# Editing a minibinder against Oscillospiraceae sigma-70

The binder covered a mostly helical surface near the C-terminal end of the target sequence, taken from the RNA polymerase subunit sigma-70 of Oscillospiraceae. Nonpolar side chains lined this surface, with charged and polar ones around them, and the 67-residue minibinder met it mainly through its second and third helices.

Target sequence: MTDQQIISLFQARDERAVSELSDKYRKTIVNIARKHLRSSEDAEECVNDVMLKLWQSIPPAEPSSLEAFVVTLTHRIAINMAQRQHAKKRGGGTEPESLDVIGAVVPARETVEDALRHKLMTEAVERFLDSLSDDAQTIFVERYHNEAAPREIAAKFGISGVHVRKSLMQTRRKLKQFLAEEGLL

Starting binder: SKKKIFIELAKEFGVEVDDPNDILTYFYAFYRASKLLSKSKSSEDKEKLSKALNIALDILEEFIKED

Co-folded model of the target and the binder:
Amino acid sequence: MTDQQIISLFQARDERAVSELSDKYRKTIVNIARKHLRSSEDAEECVNDVMLKLWQSIPPAEPSSLEAFVVTLTHRIAINMAQRQHAKKRGGGTEPESLDVIGAVVPARETVEDALRHKLMTEAVERFLDSLSDDAQTIFVERYHNEAAPREIAAKFGISGVHVRKSLMQTRRKLKQFLAEEGLL
Amino acid sequence: SKKKIFIELAKEFGVEVDDPNDILTYFYAFYRASKLLSKSKSSEDKEKLSKALNIALDILEEFIKED
Repeated sequence: MTDQQIISLFQARDERAVSELSDKYRKTIVNIARKHLRSSEDAEECVNDVMLKLWQSIPPAEPSSLEAFVVTLTHRIAINMAQRQHAKKRGGGTEPESLDVIGAVVPARETVEDALRHKLMTEAVERFLDSLSDDAQTIFVERYHNEAAPREIAAKFGISGVHVRKSLMQTRRKLKQFLAEEGLL
Repeated sequence: SKKKIFIELAKEFGVEVDDPNDILTYFYAFYRASKLLSKSKSSEDKEKLSKALNIALDILEEFIKED
């Protein structure tokens, strides 16, 4: 079943959405959870929490990449679970037994979560820009990469300043809709 | 003030914001900062860029919440 078909099942509140997502993404979810959680029981709890959160989030989320949405959500849930467990143990703990546990919990996990969130959003930016028409993409690049004023863009390409400003306005509307539908924010 | 903090951080890395009410500026600045972060070798620069990316995401979220 395609990711879009799975999203459609979530939107329709069809409980098959959960089984179809599990069939396609459970191994991915478990692999991510195992990076942050030591026990298989904790990884299974993470899987269940991810499934529940997906059910609660879609709708209203309309991700253009179901994989990106699942991966981001799984990292967030797994890291939060790991932090809660280590906080409880450290509150009464007398000695750390494993350097891997300490290193993974305190410094690396916060950095990993940020890096993944940034990577997934960066990939979403690339998808959005690729979805624009050739004309809209050219105007966008001139305006924001080359930092040209709208009148300079108009002169460079022999088009009206009104056309340039209208194109940018339409791109802003599309971006707001895209970001609201992606669910990465 | 999140916008002011982001604009100051972005300037350090050559990323300009000329219209603070323009969502496309923050969207592309996020992308630019992300590419700079992946190329950076300095731990200080990585920390500043990561902070800038997080602020940009918060700004983008505010734009979509405000209808």

All structures and binding changes here were computed, and none was measured. Each round tested an edit against the working design, meaning the best binder up to that point.

## Round 1: S34A

S34A left predicted binding about the same and was not kept. The serine, on helix 2, had hydrogen-bonded to target T122, whereas alanine only grazed it. That bond appeared dispensable, perhaps because water could satisfy the same hydroxyl groups.

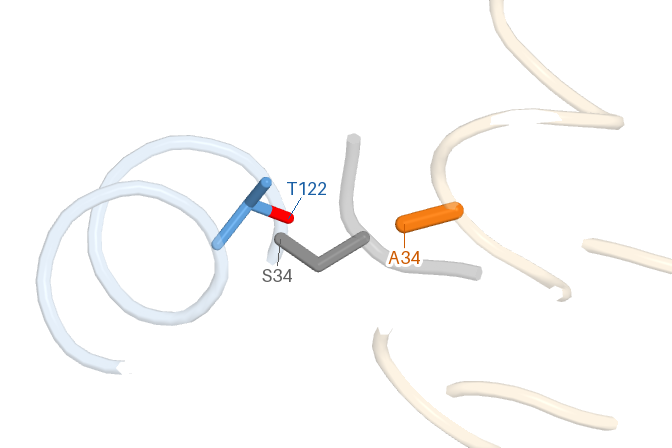
S34A beside target T122, with the old side chain gray, the new one orange and the target's residues blue. In every panel, a dashed line is a polar contact in that particular model; the description keeps to bonds found in a majority of the models.

## Round 2: L53P

L53P came out behind in the prediction and was dropped. Proline still lay against target H118, as leucine had, but binder S34 lost its contacts with target T122. Since S34A had been tolerated, the likelier cause was strain in helix 3: proline cannot donate a backbone hydrogen bond.

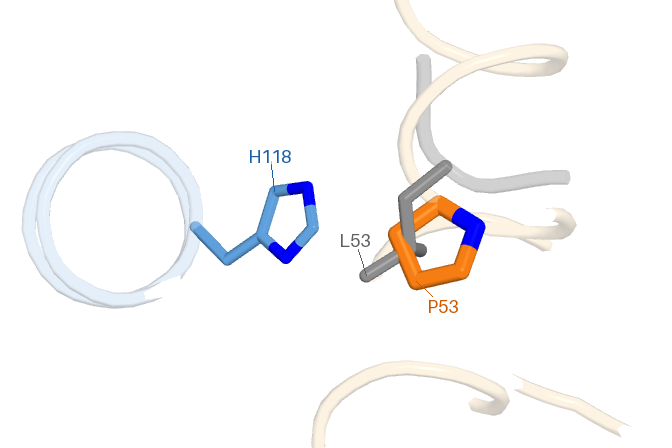
L53P next to target H118.

## Round 3: L24V

By the score, L24V was about level with the working design, so leucine stayed. From helix 2, leucine had touched target F140, Y144, T171, R172 and L175. Valine gave up only T171, while binder F27 gained target L179. A smaller aliphatic side chain apparently served this pocket adequately.

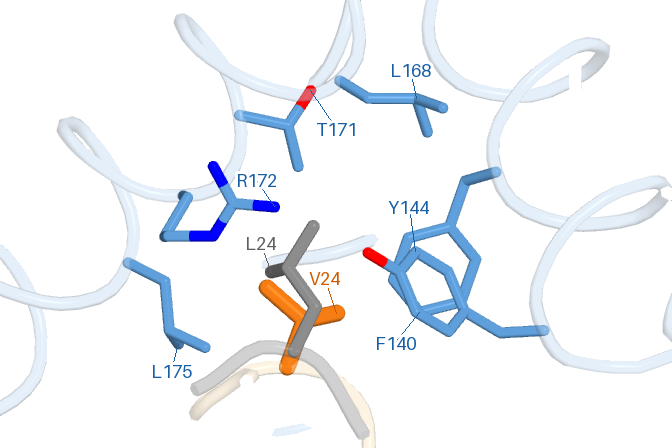
L24V among target F140, Y144, T171, R172 and L175.

## Round 4: F30Y

F30Y was expected neither to help nor to hurt and was set aside. The helix 2 ring remained against target H118 and M121, and tyrosine added a hydrogen bond to H118. Elsewhere, binder L60 lost touch with target L179. The extra polar bond brought no evident net benefit.

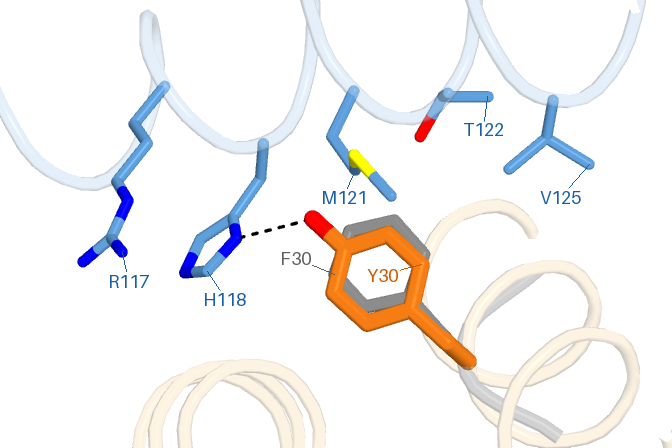
F30Y with target H118, M121 and their neighbours.

## Round 5: L60I

The prediction hardly moved with L60I, and leucine was retained. This helix 3 position switched from target L179 to L185, while binder I64 lost its own contact with L185. The edit seemed mainly to reshuffle packing among similar nonpolar groups.

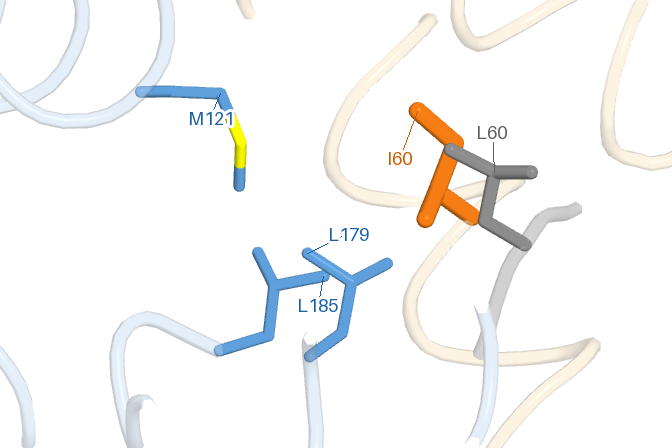
L60I near target M121, L179 and L185.

## Round 6: F30L

Predicted binding was weaker with F30L, which was discarded. Leucine kept target M121 but no longer reached H118, which binder L37 picked up. Binder Y31 also lost its packing against target T122 and E126. Given that tyrosine had been tolerated, a broad aromatic ring probably helped seat this stretch of helix 2.

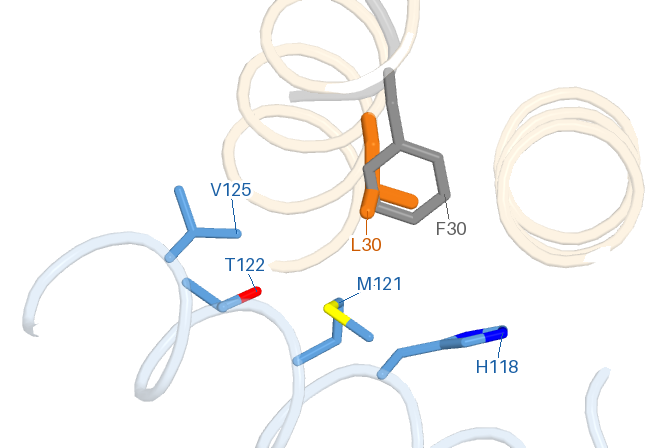
F30L facing target H118, M121, T122 and V125.

## Round 7: E61M

E61M roughly tied with the working design in the prediction and was not adopted. Methionine rested on target L185 from helix 3, just as glutamate had, and binder R32 gained a salt bridge to target E147. The L185 contact seemed indifferent to the side chain's charge.

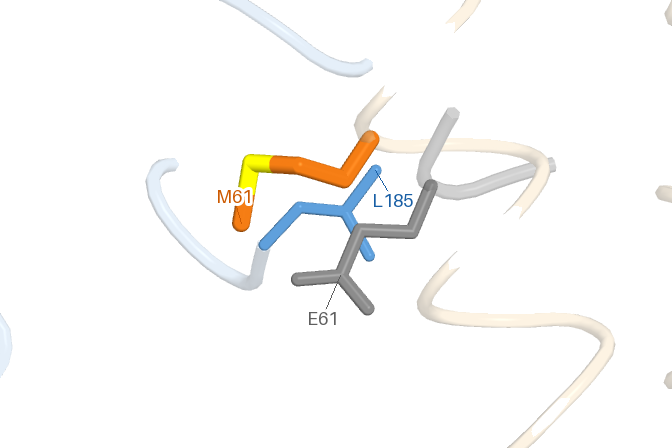
E61M beside target L185.

## Round 8: Y28L

Y28L was inferior by the score, so tyrosine remained. Its ring had extended from helix 2 to target F140, Y144 and H145, with a hydrogen bond to H145. Leucine reached only Y144. New contacts, including a hydrogen bond from binder R32 to the backbone of target Y144, apparently could not replace the ring and its hydroxyl.

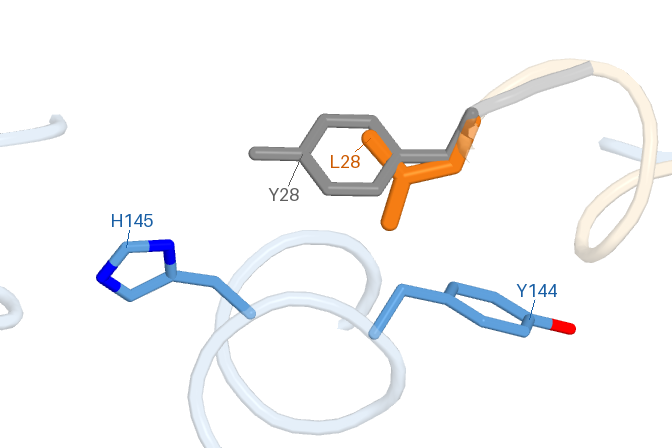
Y28L with target Y144 and H145, the old binder overlaid on the new pose.

## Round 9: D18V

D18V came out ahead in the prediction and entered the working design. The loop aspartate had formed a salt bridge with target R143; valine instead settled against target Y144 and E147. Binder I23 meanwhile lost target L175 and K176. Covering the tyrosine with a nonpolar group may have been worth more than a salt bridge competing with water.

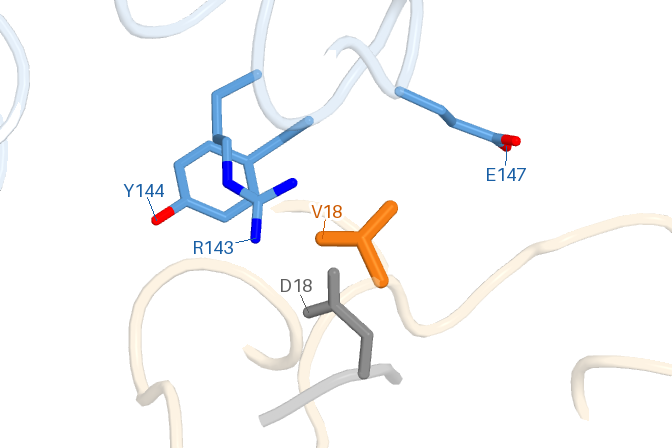
D18V near target R143, Y144 and E147.

## Round 10: L24W

L24W, made on the D18V design, was expected to hurt and was rejected. Tryptophan kept target Y144, R172 and L175 but exchanged F140 and T171 for K176 and L179. New salt bridges formed elsewhere, yet binder V18, I23 and F27 lost target Y144, R172 and F128, respectively. The indole was probably too bulky for a pocket that accepted leucine or valine.

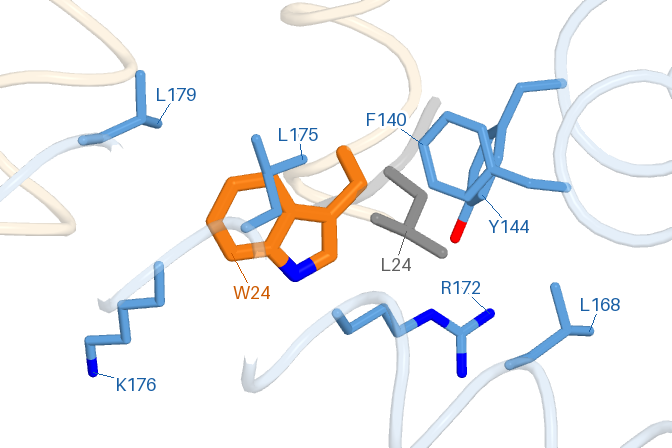
L24W amid target F140, Y144, R172, L175, K176 and L179.

## Round 11: E61I

With E61I, predicted binding was essentially unchanged, and glutamate stayed. Isoleucine touched target L185, as glutamate and methionine had, while packing elsewhere showed both gains and losses. Extra hydrophobicity again seemed to offer little here.

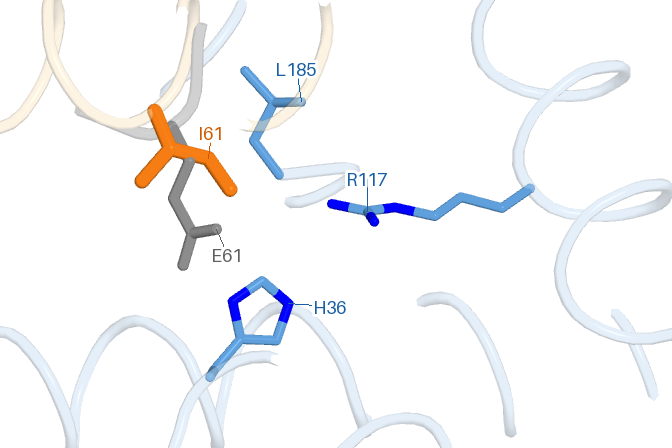
E61I with target H36, R117 and L185, the old binder superimposed on the new pose.

## Round 12: E66D

E66D made no clear difference to the score and was left out. In the binder's terminal loop, both residues made a backbone hydrogen bond with target K176, which plausibly explained why side-chain length mattered little.

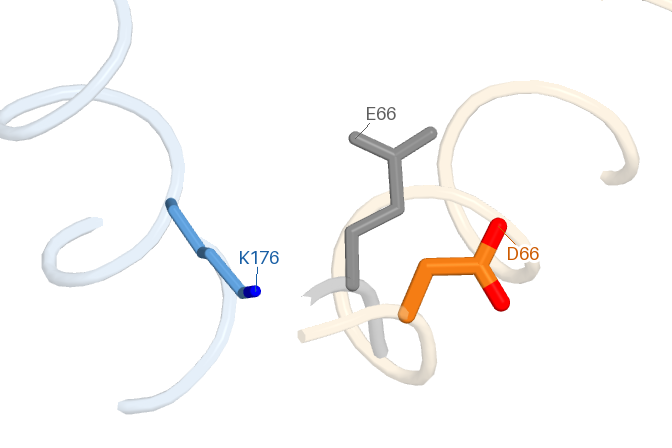
E66D beside target K176.

## Round 13: T25S

Predicted binding was stronger with T25S, which joined D18V in the working design. Serine lay against target Y144 from helix 2, as threonine had, and binder F30 lost contact with target H118. These contacts did not explain the gain. Removing a beta-branched side chain may have eased the helix's fit.

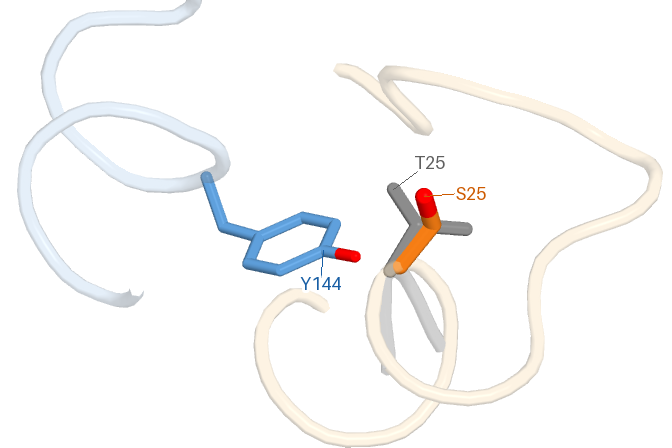
T25S against target Y144.

## Round 14: S50F

S50F came out about even with D18V+T25S in the prediction and was not carried forward. The helix 3 serine had scarcely reached target D114 and H118, while phenylalanine spread across T111, D114, A115 and H118. This partly polar patch perhaps offered little reward for an added ring.

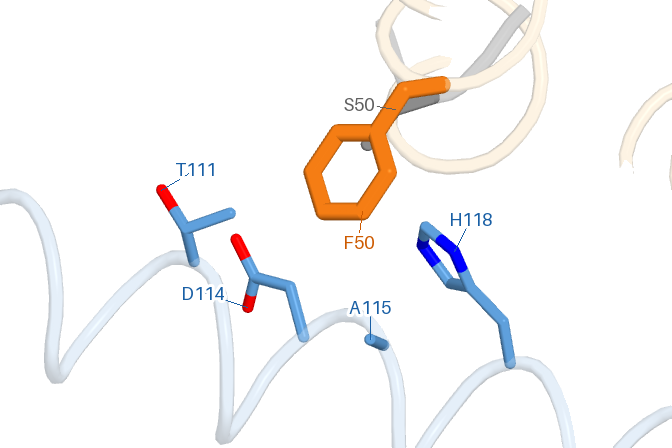
S50F alongside target T111, D114, A115 and H118.

## Round 15: F27R

F27R fell far behind in the prediction and was rejected. From helix 2, phenylalanine had nestled among target V125, F128, L129, F140 and L175. The arginine variant could not be placed reliably, so its contacts were unknown. Burying a charge in such a nonpolar pocket was the likely problem.

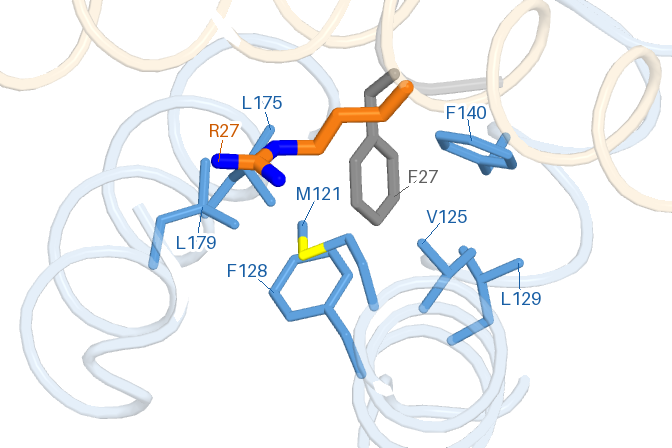
F27R overlaid on the earlier design's pose, with target V125, F128, L129, F140 and L175.

## Round 16: I5E

I5E had no appreciable effect on predicted binding and was not kept. Neither residue at this helix 1 position made lasting contact with the target, consistent with a site outside the interface.

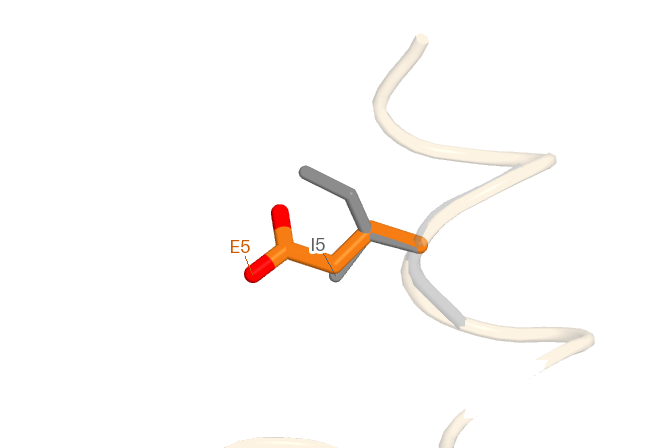
I5E, with no target residue near enough to draw.

## Round 17: I64L

I64L was neither superior nor inferior by the score, so isoleucine stayed. Near the end of helix 3, it had touched target K176, L179 and L185; leucine touched L179 and A180. Either isomer seemed able to cover the area around L179.

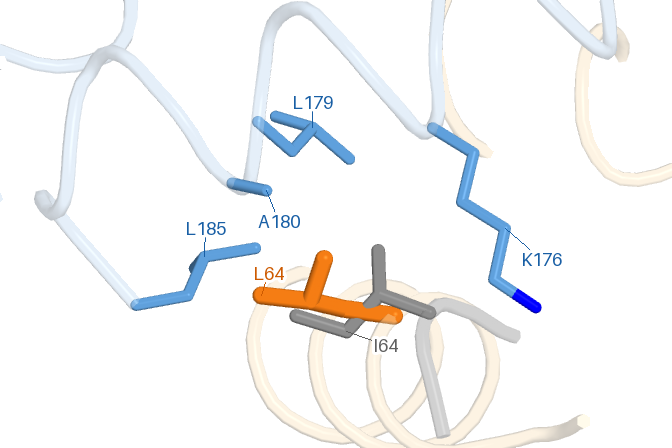
I64L near target K176, L179, A180 and L185.

## Round 18: D19W

D19W weakened predicted binding and was dropped. The loop aspartate had only brushed target R143, and tryptophan found no stable partner, so the contacts left the loss unexplained. An altered loop shape was one possibility.

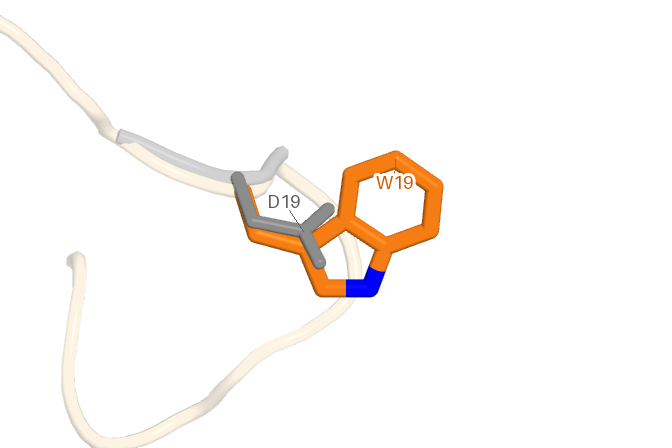
D19W, with the old binder overlaid on the new pose and no target residue near enough to draw.

## The design with D18V+T25S

The best design overall carried D18V+T25S. It came out ahead of the starting binder in the prediction, and its interface was modelled with confidence.

Final binder: SKKKIFIELAKEFGVEVVDPNDILSYFYAFYRASKLLSKSKSSEDKEKLSKALNIALDILEEFIKED

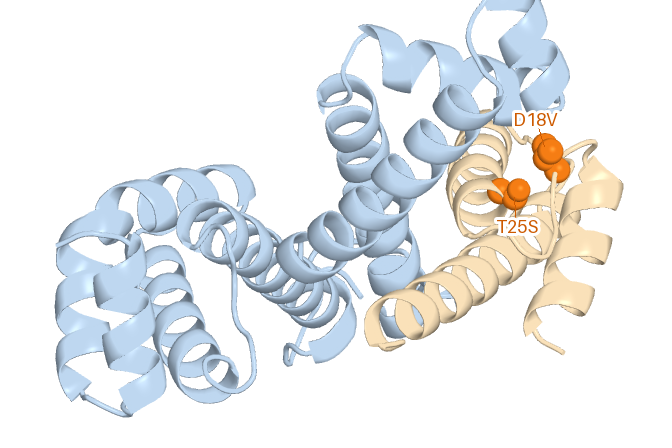
The final complex, with the target pale blue, the binder pale orange and the D18V+T25S side chains as orange spheres.

## What the predictions favored

Helix 2 carried the centre of the interface. The predictions favored phenylalanine at binder position 27, in the nonpolar pocket around target V125, F128 and L175, and a modest aliphatic residue at position 24. They also favored tyrosine at 28, reaching target F140 and H145, and an aromatic ring at 30, over target M121. Beside target Y144, valine was preferred to aspartate at binder position 18, and serine to threonine at 25.

Helix 3 accepted leucine or isoleucine at positions 60 and 64, near target L179 and L185, but extra hydrophobicity at binder positions 50 or 61 earned nothing. Polar links from binder D22 to target Y144 and R172, and from binder Y31 and K35 to target E126, remained in the final design but were never tested directly.

The predictions argued most strongly against arginine at binder position 27. They also disfavored tryptophan at 24 or 19, leucine in place of the rings at 28 or 30, and proline within helix 3 at 53.